# Mutational analysis of a nanobody designed against a DksA/TraR zinc finger protein

The target was a zinc finger DksA/TraR C4-type domain-containing protein from Gammaproteobacteria, possibly a single domain of it.

Target sequence: MGVPDFDPRAALDALAAEYSQRAEAIRRDLGQIHSPDFAEQAQQRQNDDVLRALLAEAEAGMRQVGLARLRLADGTYGECARCGEPIESRRLRALPAAEHCLRCADLQH

Starting nanobody, numbered sequentially rather than by an antibody scheme: QVQLQESGGGVVGPGGSLRLACAFSGRTSGILAKAWFRQTPGEERDFVAAIRAADGKPSYGDFVEGRFTITRDNAKNTVNLQMNFLKPEDTADYYCAALERLRGGGLKVYWGQGTQVTVSS

Here is the predicted structure of the unmutated complex.
């Protein structure tokens, strides 16, 4: 067998599992009781802000996977959601839930 | 503009069944697929099932494990989700969605209001 073919369904399933596990761990950490020590509470609050940002990233990733699964189901997976042109194969292998080709992704900046 | 209205949510015991319906109205040309997503509190919407407009081919999220069936009724312009063997983990707000191909090649997703499904232990 040569190099394995890219399987978008499997790649999206793996990505969803990764984001779900990450989000679950972060929610567990955010649920921990804070120390009554004022200095420790200040550090814990700063850490919680970082954790909330990471949670938002994981949940945005889950949303993107869900939308990519919809595109897979309707036969438009791999098409740029802005312009309709094909998303580059290398981009999809690296970012299976990518919504935009490189050109349209650059326009968002 | 397509408009979406969910119905059929409710409370059921574990192992029970519910049938959700999504009525589509307004302009429905250009719709590539219709779908169900679900959202538990504090999380983003997760893919449940889709049905391709061109040929009616269904697709399901992994957690469905054969328990849900998406179907369509073109005469009533509805899409249904039959949910069997419900588990407490299936408790969520369920949203129907439609995917439209825009002029210019882009894609847009339209969302309904949601309908609550509660599976109480």
């Amino acid at each position: 067998m040569g190099v394995p073919d890219f399987d978008p369904r499997a790649a999206l399933d793996a990505l969803a599992a990764e984001y779900s596990q990450r989000a679950e761990a972060i929610r567990r950490d955010l649920g921990q009781i804070h120390s009554p020590d004022f200095a420790e509470q200040a550090q814990q609050r700063q850490n919680d802000d970082v954790l909330r940002a990471l949670l938002a990233e994981a949940e945005a990733g889950m949303r993107q996977v869900g939308l990519a699964r919809l595109r897979l189901a309707d036969g438009t997976y791999g098409e740029c959601a802005r312009c309709g042109e094909p998303i580059e194969s290398r981009r999809l292998r690296a970012l299976p839930a990518a919504e935009h080709c490189l050109r349209c992704a650059d326009l968002q900046h | 503009q397509v408009q979406l209205q969910e119905s059929g949510g409710g409370v059921v015991g574990p192992g029970g069944s519910l049938r959700l319906a999504c009525a589509f109205s307004g302009r429905t040309s250009g719709i590539l697929a219709k779908a169900w997503f679900r959202q538990t509190p504090g999380e983003e919407r997760d893919f449940v099932a889709a049905i391709r407009a061109a040929d009616g081919k269904p697709s399901y999220g992994d957690f469905v494990e054969g328990r849900f069936t998406i179907t369509r009724d073109n005469a009533k312009n509805t899409v249904n989700l039959q949910m069997n063997f419900l588990k407490p983990e299936d408790t969520a707000d369920y949203y129907c969605a439609a995917l439209e191909r825009l002029r210019g090649g882009g894609l847009k997703v339209y969302w309904g209001q949601g309908t609550q499904v509660t599976v109480s232990s």

All structures and mutational effects described here were computed predictions, not experimental measurements.

## The CDR loops near target A73 and D74

The first step, L32→E in CDR1, was predicted to bind far worse than the starting design. The leucine had rested against target D74, whereas the glutamate variant could not be placed reliably on the target. A carboxylate beside an aspartate may have been repelled, although without a dependable structure this remained conjecture. The starting sequence stayed as the working design.

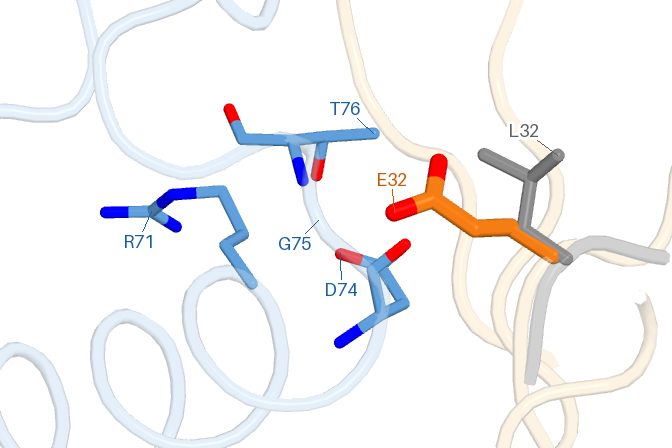
L32→E overlaid on the earlier pose near target R71, D74, G75 and T76, with the old side chain in gray, the new one in orange and target residues in blue. Only one of the repeated predictions is pictured each time, with dashes for its possible hydrogen bonds; the text follows the consensus of the predictions, so the two can differ.

With S59→Y in CDR2, the nanobody was predicted to bind worse. The serine had only grazed target A73, and no dependable binding mode emerged with tyrosine. A small residue at the edge of the contact may have left too little room for an aromatic ring. The serine was retained.

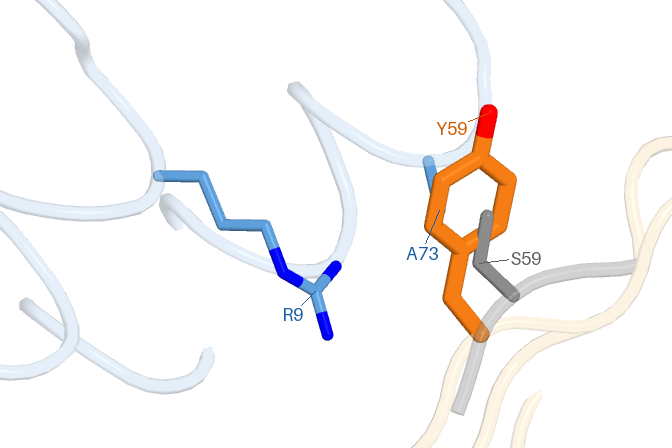
S59→Y with target R9 and A73.

A53→V, also in CDR2, gave a nanobody predicted to bind better. Neither alanine nor valine made a lasting contact with the target, so the contacts did not explain the gain. The branched side chain might have steadied the loop next to binder R52, which lay against target D74. This variant became the working design.

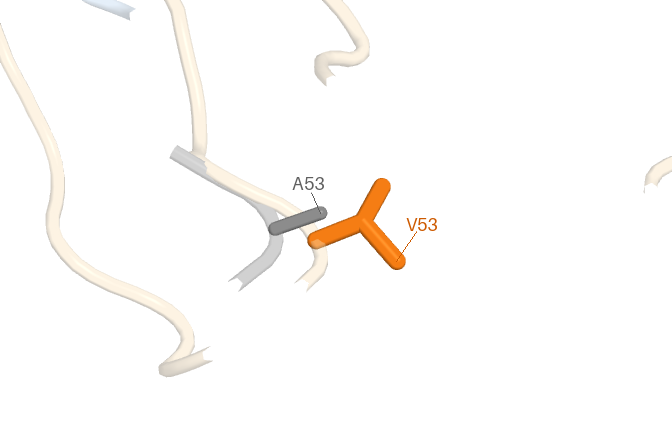
A53→V, with no target residue near enough to be drawn.

The next step paired P58→T/E100→Y, in CDR2 and CDR3 respectively, and was predicted to bind better. Neither position touched the target consistently, before or after. Elsewhere, however, binder R52 gained a hydrogen bond to the backbone of target D74, suggesting an indirect adjustment of the loops. Removing a proline frees the backbone and removing a glutamate changes the local charge, but the contributions could not be separated. Both mutations were carried forward.

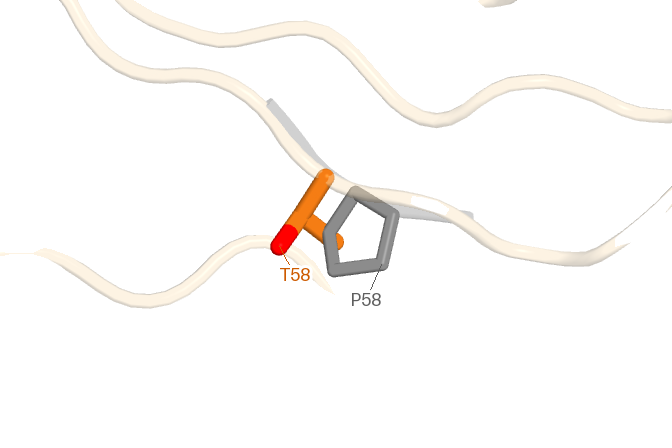
P58→T, with no target residue within drawing range.

## The CDR3 glycines

G104→S was predicted to bind about as well as the working design. The glycine had brushed target C83, and the serine instead formed a hydrogen bond to the backbone of target R82. Meanwhile, in the framework, E43 lost a salt bridge with target R27 and F47 lost its contact with target G66. The new bond may have been offset by these losses, and the mutation was not adopted.

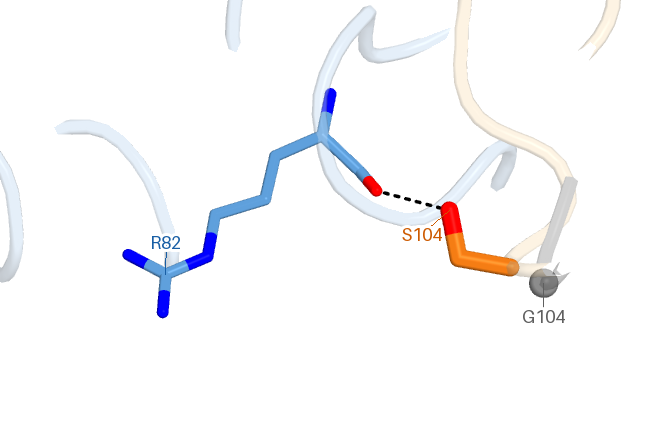
G104→S with target R82.

The same substitution two residues along, G106→S, was predicted to bind worse. The glycine had skimmed the target loop from C80 to G84, while the serine settled against R82. Binder E43 again lost its salt bridge with target R27, and binder L107 no longer reached target R71. Glycine lets a backbone approach closely and turn sharply, so even a small side chain may have disturbed the fit between the two loops. The working design kept G106.

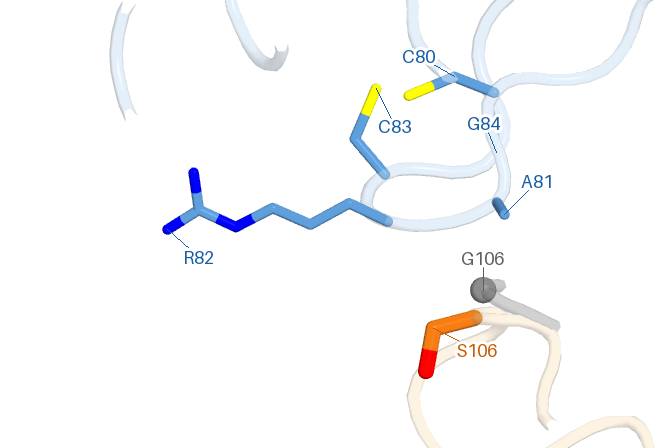
G106→S beside target C80, A81, R82, C83 and G84.

## CDR1 against target D74

The double mutant L32→Y/A33→K was predicted to bind far worse. Both original residues had lain against target D74, and the variant found no well-defined position on the target. Although lysine could in principle pair with the aspartate, it is much longer than alanine, and tyrosine added further bulk next door. Crowding was therefore plausible, but neither mutation could be singled out, and both were discarded.

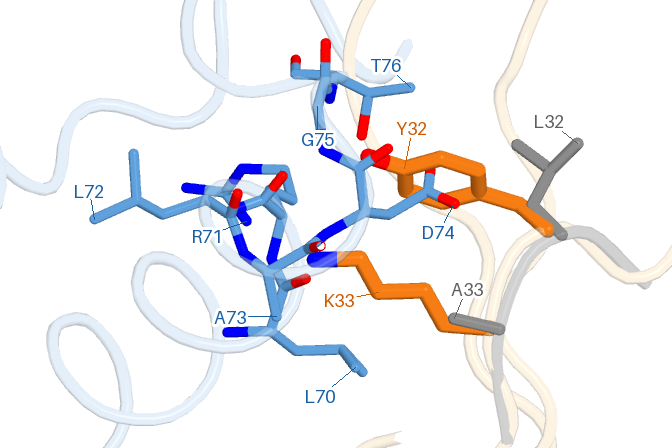
L32→Y/A33→K overlaid on the earlier pose beside target residues L70 to T76.

L32→E was then applied to the working design, which now contained V53, T58 and Y100, and this time it was predicted to bind better. The leucine's contact with target D74 gave way to a glutamate lying close to that same negative charge, which is not ordinarily favorable. In CDR3, L107 gained a contact with target T76 and lost the one with R71. These changes offered no clear explanation for the improvement.

The contrast with the first step showed that the effect of this mutation depended on the rest of the sequence, and that charge repulsion alone could not account for the earlier result. One possibility was that losing the negative charge of binder E100 had made a new one easier to accommodate, though no variant tested this separately. E32 was incorporated into the working design.

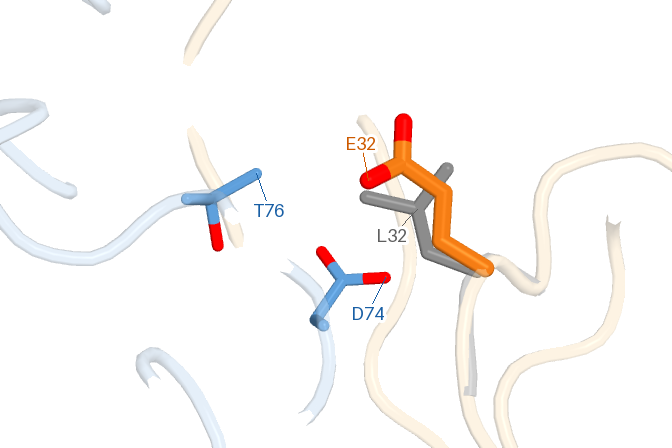
L32→E with target D74 and T76.

## CDR3 along the target's cysteine-bearing loop

After L107→D, the nanobody was predicted to bind far worse. The leucine had nestled against target T76 and A81, and its backbone had been hydrogen-bonded to that of A81. With aspartate, the complex had no reliable arrangement. A short, charged side chain would be a poor substitute for this nonpolar contact, particularly with target E79 nearby, and losing it may also have unsettled the backbone pairing. L107 was kept.

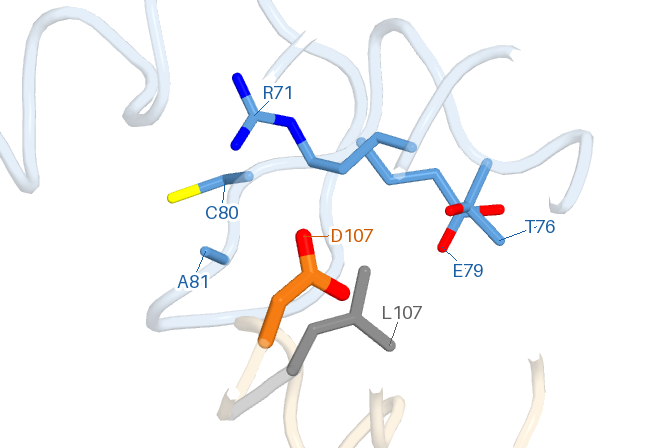
L107→D overlaid on the earlier pose among target R71, T76, E79, C80 and A81.

L99→F/G106→M was also predicted to bind far worse. L99 had contacted target L70 and D74, and G106 had lightly touched target C80 to G84, but no trustworthy structure was obtained once both were enlarged. Since serine had already been unfavorable at position 106, methionine was a reasonable suspect, although the phenylalanine could also have been too large for its site. The pair was dropped.

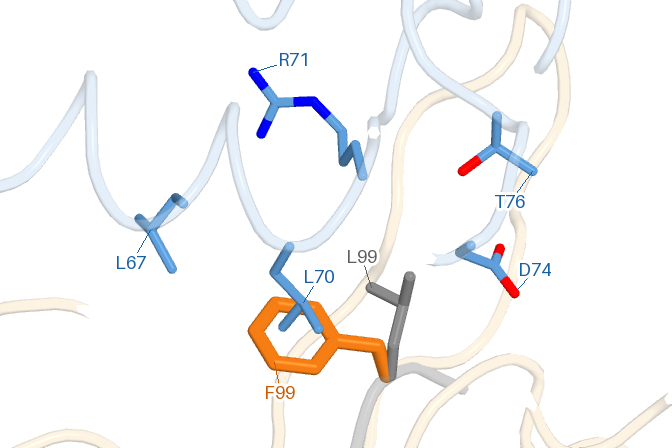
L99→F overlaid on the earlier pose among target L67, L70, R71, D74 and T76.

Replacing two glycines together, G104→T/G106→S, produced a variant predicted to bind far worse. Their light contacts with the target loop around C83 were lost along with any well-defined binding mode. The decline was larger than for G106→S alone, so the branched threonine may have added strain, but that comparison spanned the arrival of E32. Both glycines stayed.

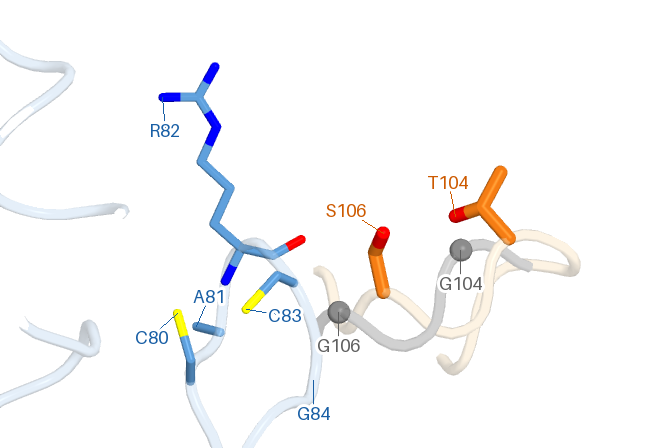
G104→T/G106→S overlaid on the earlier pose beside target residues C80 to G84.

The combination R101→G/L107→R was predicted to bind far worse. R101 had formed a salt bridge with target E79, while L107 had supplied the contacts with target T76 and A81 and the backbone hydrogen bond. In the variant, neither position engaged the target consistently, and the nanobody shifted to a different pose. An arginine at 107 evidently did not stand in for the one removed from 101. Because both sets of contacts disappeared together, their individual importance was not resolved, and the working design was unchanged.

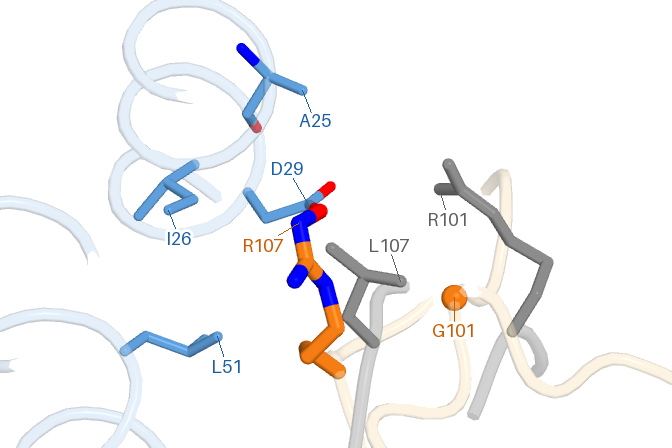
R101→G/L107→R, with the earlier binder overlaid on the variant's pose and target A25, I26, D29 and L51 drawn.

For G105→I, the nanobody was predicted to bind far worse. The glycine had made glancing contact with target C83 and G84, and the isoleucine variant could not be positioned with any certainty. A bulky, β-branched residue in the middle of a glycine run could both restrict the turn and collide with the target loop. The mutation was rejected.

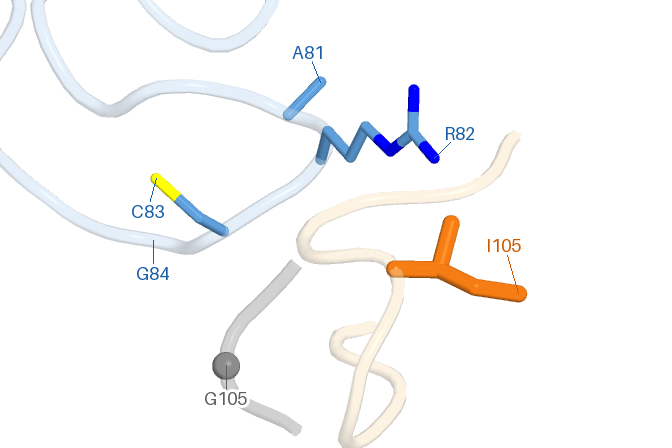
G105→I overlaid on the earlier pose beside target A81, R82, C83 and G84.

## The surface facing target L70 and the surrounding loops

A35→L/S59→T, spanning CDR1 and CDR2, was predicted to bind far worse. A35 had just reached target L70 and S59 had just reached target A73, but the variant lacked a credible bound structure. Leucine might have overfilled the space next to L70, and position 59 had already responded poorly to a larger residue. Either could have been responsible, and neither was retained.

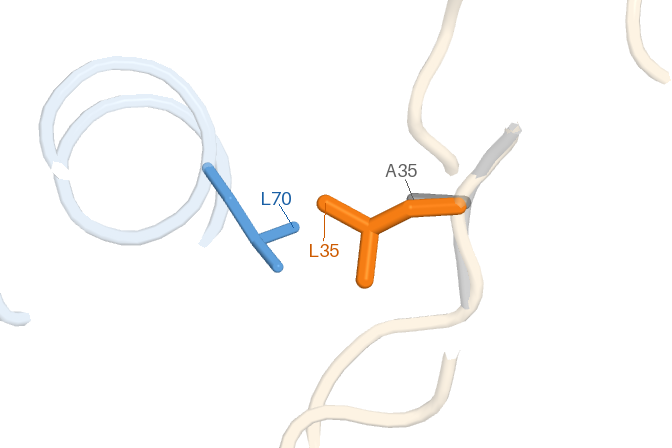
A35→L overlaid on the earlier pose next to target L70.

The step A54→S/K108→F, in CDR2 and CDR3, was likewise predicted to bind far worse. Neither original residue had made steady contact with the target, yet the variant's placement became unreliable. The contacts gave no explanation, leaving an effect on loop shape or overall charge as an untested possibility. A54 and K108 remained.

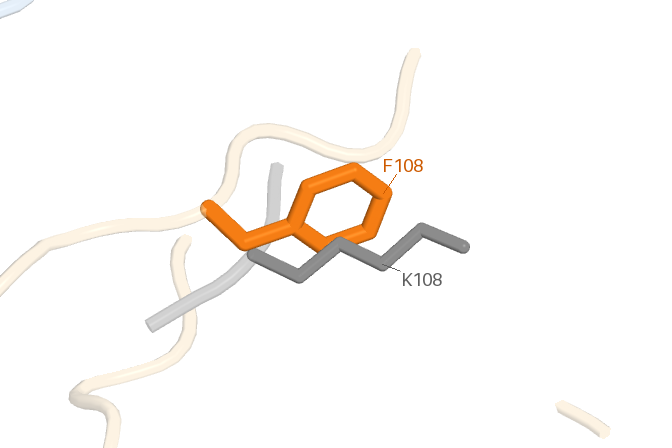
K108→F overlaid on the earlier pose, with no target residue close enough to appear.

Introducing A50→Y in CDR2 gave a design predicted to bind far worse. The alanine had sat in slight contact with target L70 and A73, and no convincing complex was modelled with tyrosine. That slight contact probably reflected a close approach to the target helix, with no cavity large enough for a ring. The alanine was kept.

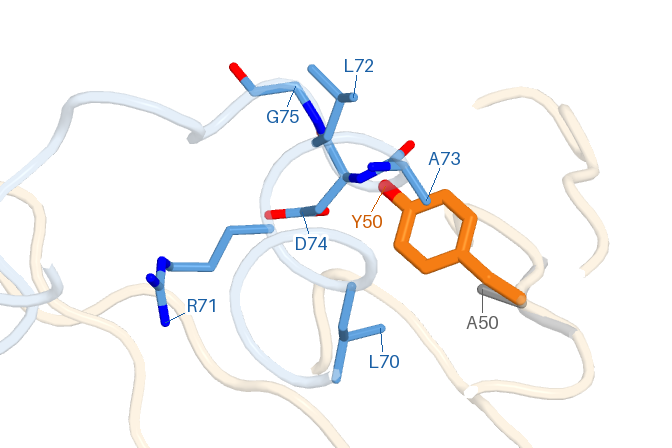
A50→Y overlaid on the earlier pose beside target residues L70 to G75.

Despite being a conservative substitution, L99→V in CDR3 was predicted to bind far worse. The leucine had spanned target L70 and D74, whereas the valine variant had no dependable binding mode. Valine is shorter and branches nearer the backbone, so it may have failed to reach the target helix. This suggested that shape mattered here as well as hydrophobicity, and L99 was preserved.

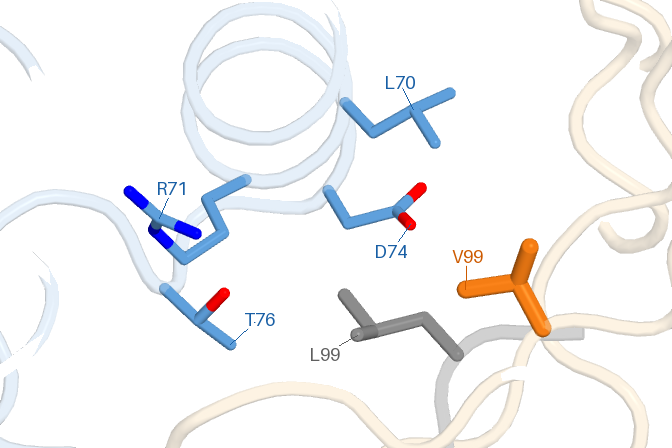
L99→V with target L70, R71, D74 and T76.

G104→Y in CDR3 was predicted to bind far worse. The glycine's faint contact with target C83 was replaced by no reliably modelled interaction. Since serine had been tolerated at this position, the size of the ring was a likelier cause than a strict need for glycine. The mutation was not taken up.

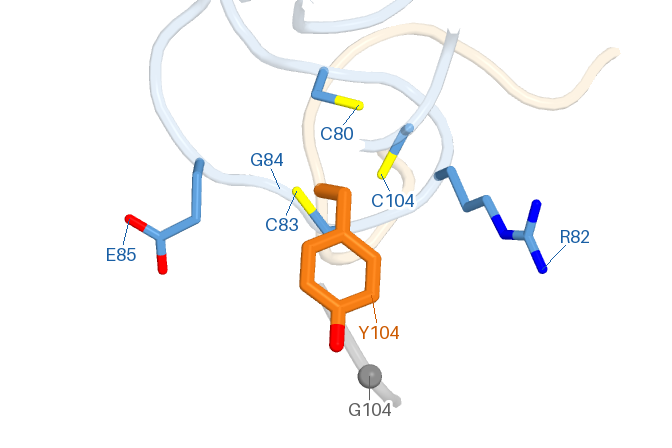
G104→Y overlaid on the earlier pose near target C80, R82, C83, G84, E85 and C104.

## The interface as a whole

The best design was the working design obtained in the eighth step, carrying L32→E/A53→V/P58→T/E100→Y. It was predicted to bind far better than the starting nanobody, although its modelled interface was only moderately certain.

Final sequence: QVQLQESGGGVVGPGGSLRLACAFSGRTSGIEAKAWFRQTPGEERDFVAAIRVADGKTSYGDFVEGRFTITRDNAKNTVNLQMNFLKPEDTADYYCAALYRLRGGGLKVYWGQGTQVTVSS

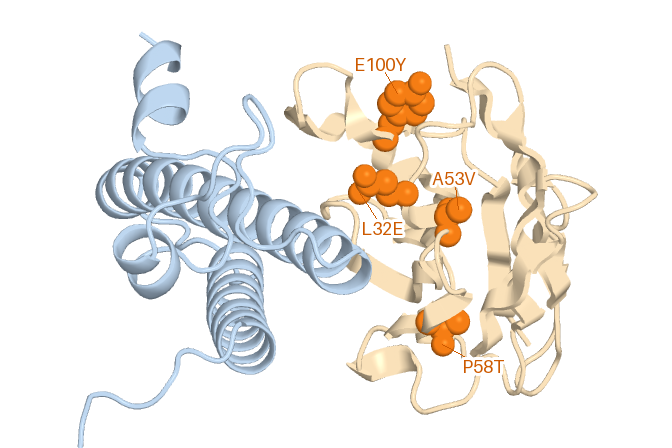
The final complex, with the target in pale blue, the nanobody in pale orange and the side chains that differ from the start as orange spheres.

The predictions favored a nonpolar binder surface against the target helix from G66 to L70, supplied by framework F37, F47 and W111 and by L99 in CDR3. Binder A33, R52 and L99 surrounded target D74. At the neighboring target loop, L107 covered T76 and A81 and paired with the A81 backbone, while R101 formed a salt bridge with E79. At the other edge, binder E43 paired with target R27 and binder E44 lay against target E59 and R63. The framework contacts were never tested by mutation, and R101 was changed only together with L107.

The clearest side-chain preferences were for leucine at binder positions 99 and 107, glycine at 105 and 106, glycine or serine at 104, and small residues at 50 and 59. Evidence for keeping alanine at 33 and 35 came only from paired mutations. The predictions argued against adding bulk where the binder already grazed the target, shortening L99 or placing a charge at 107. The gains came instead from positions without steady target contact and from E32, which helped only after V53, T58 and Y100 were in place and should not be read as a general preference for an acid beside target D74.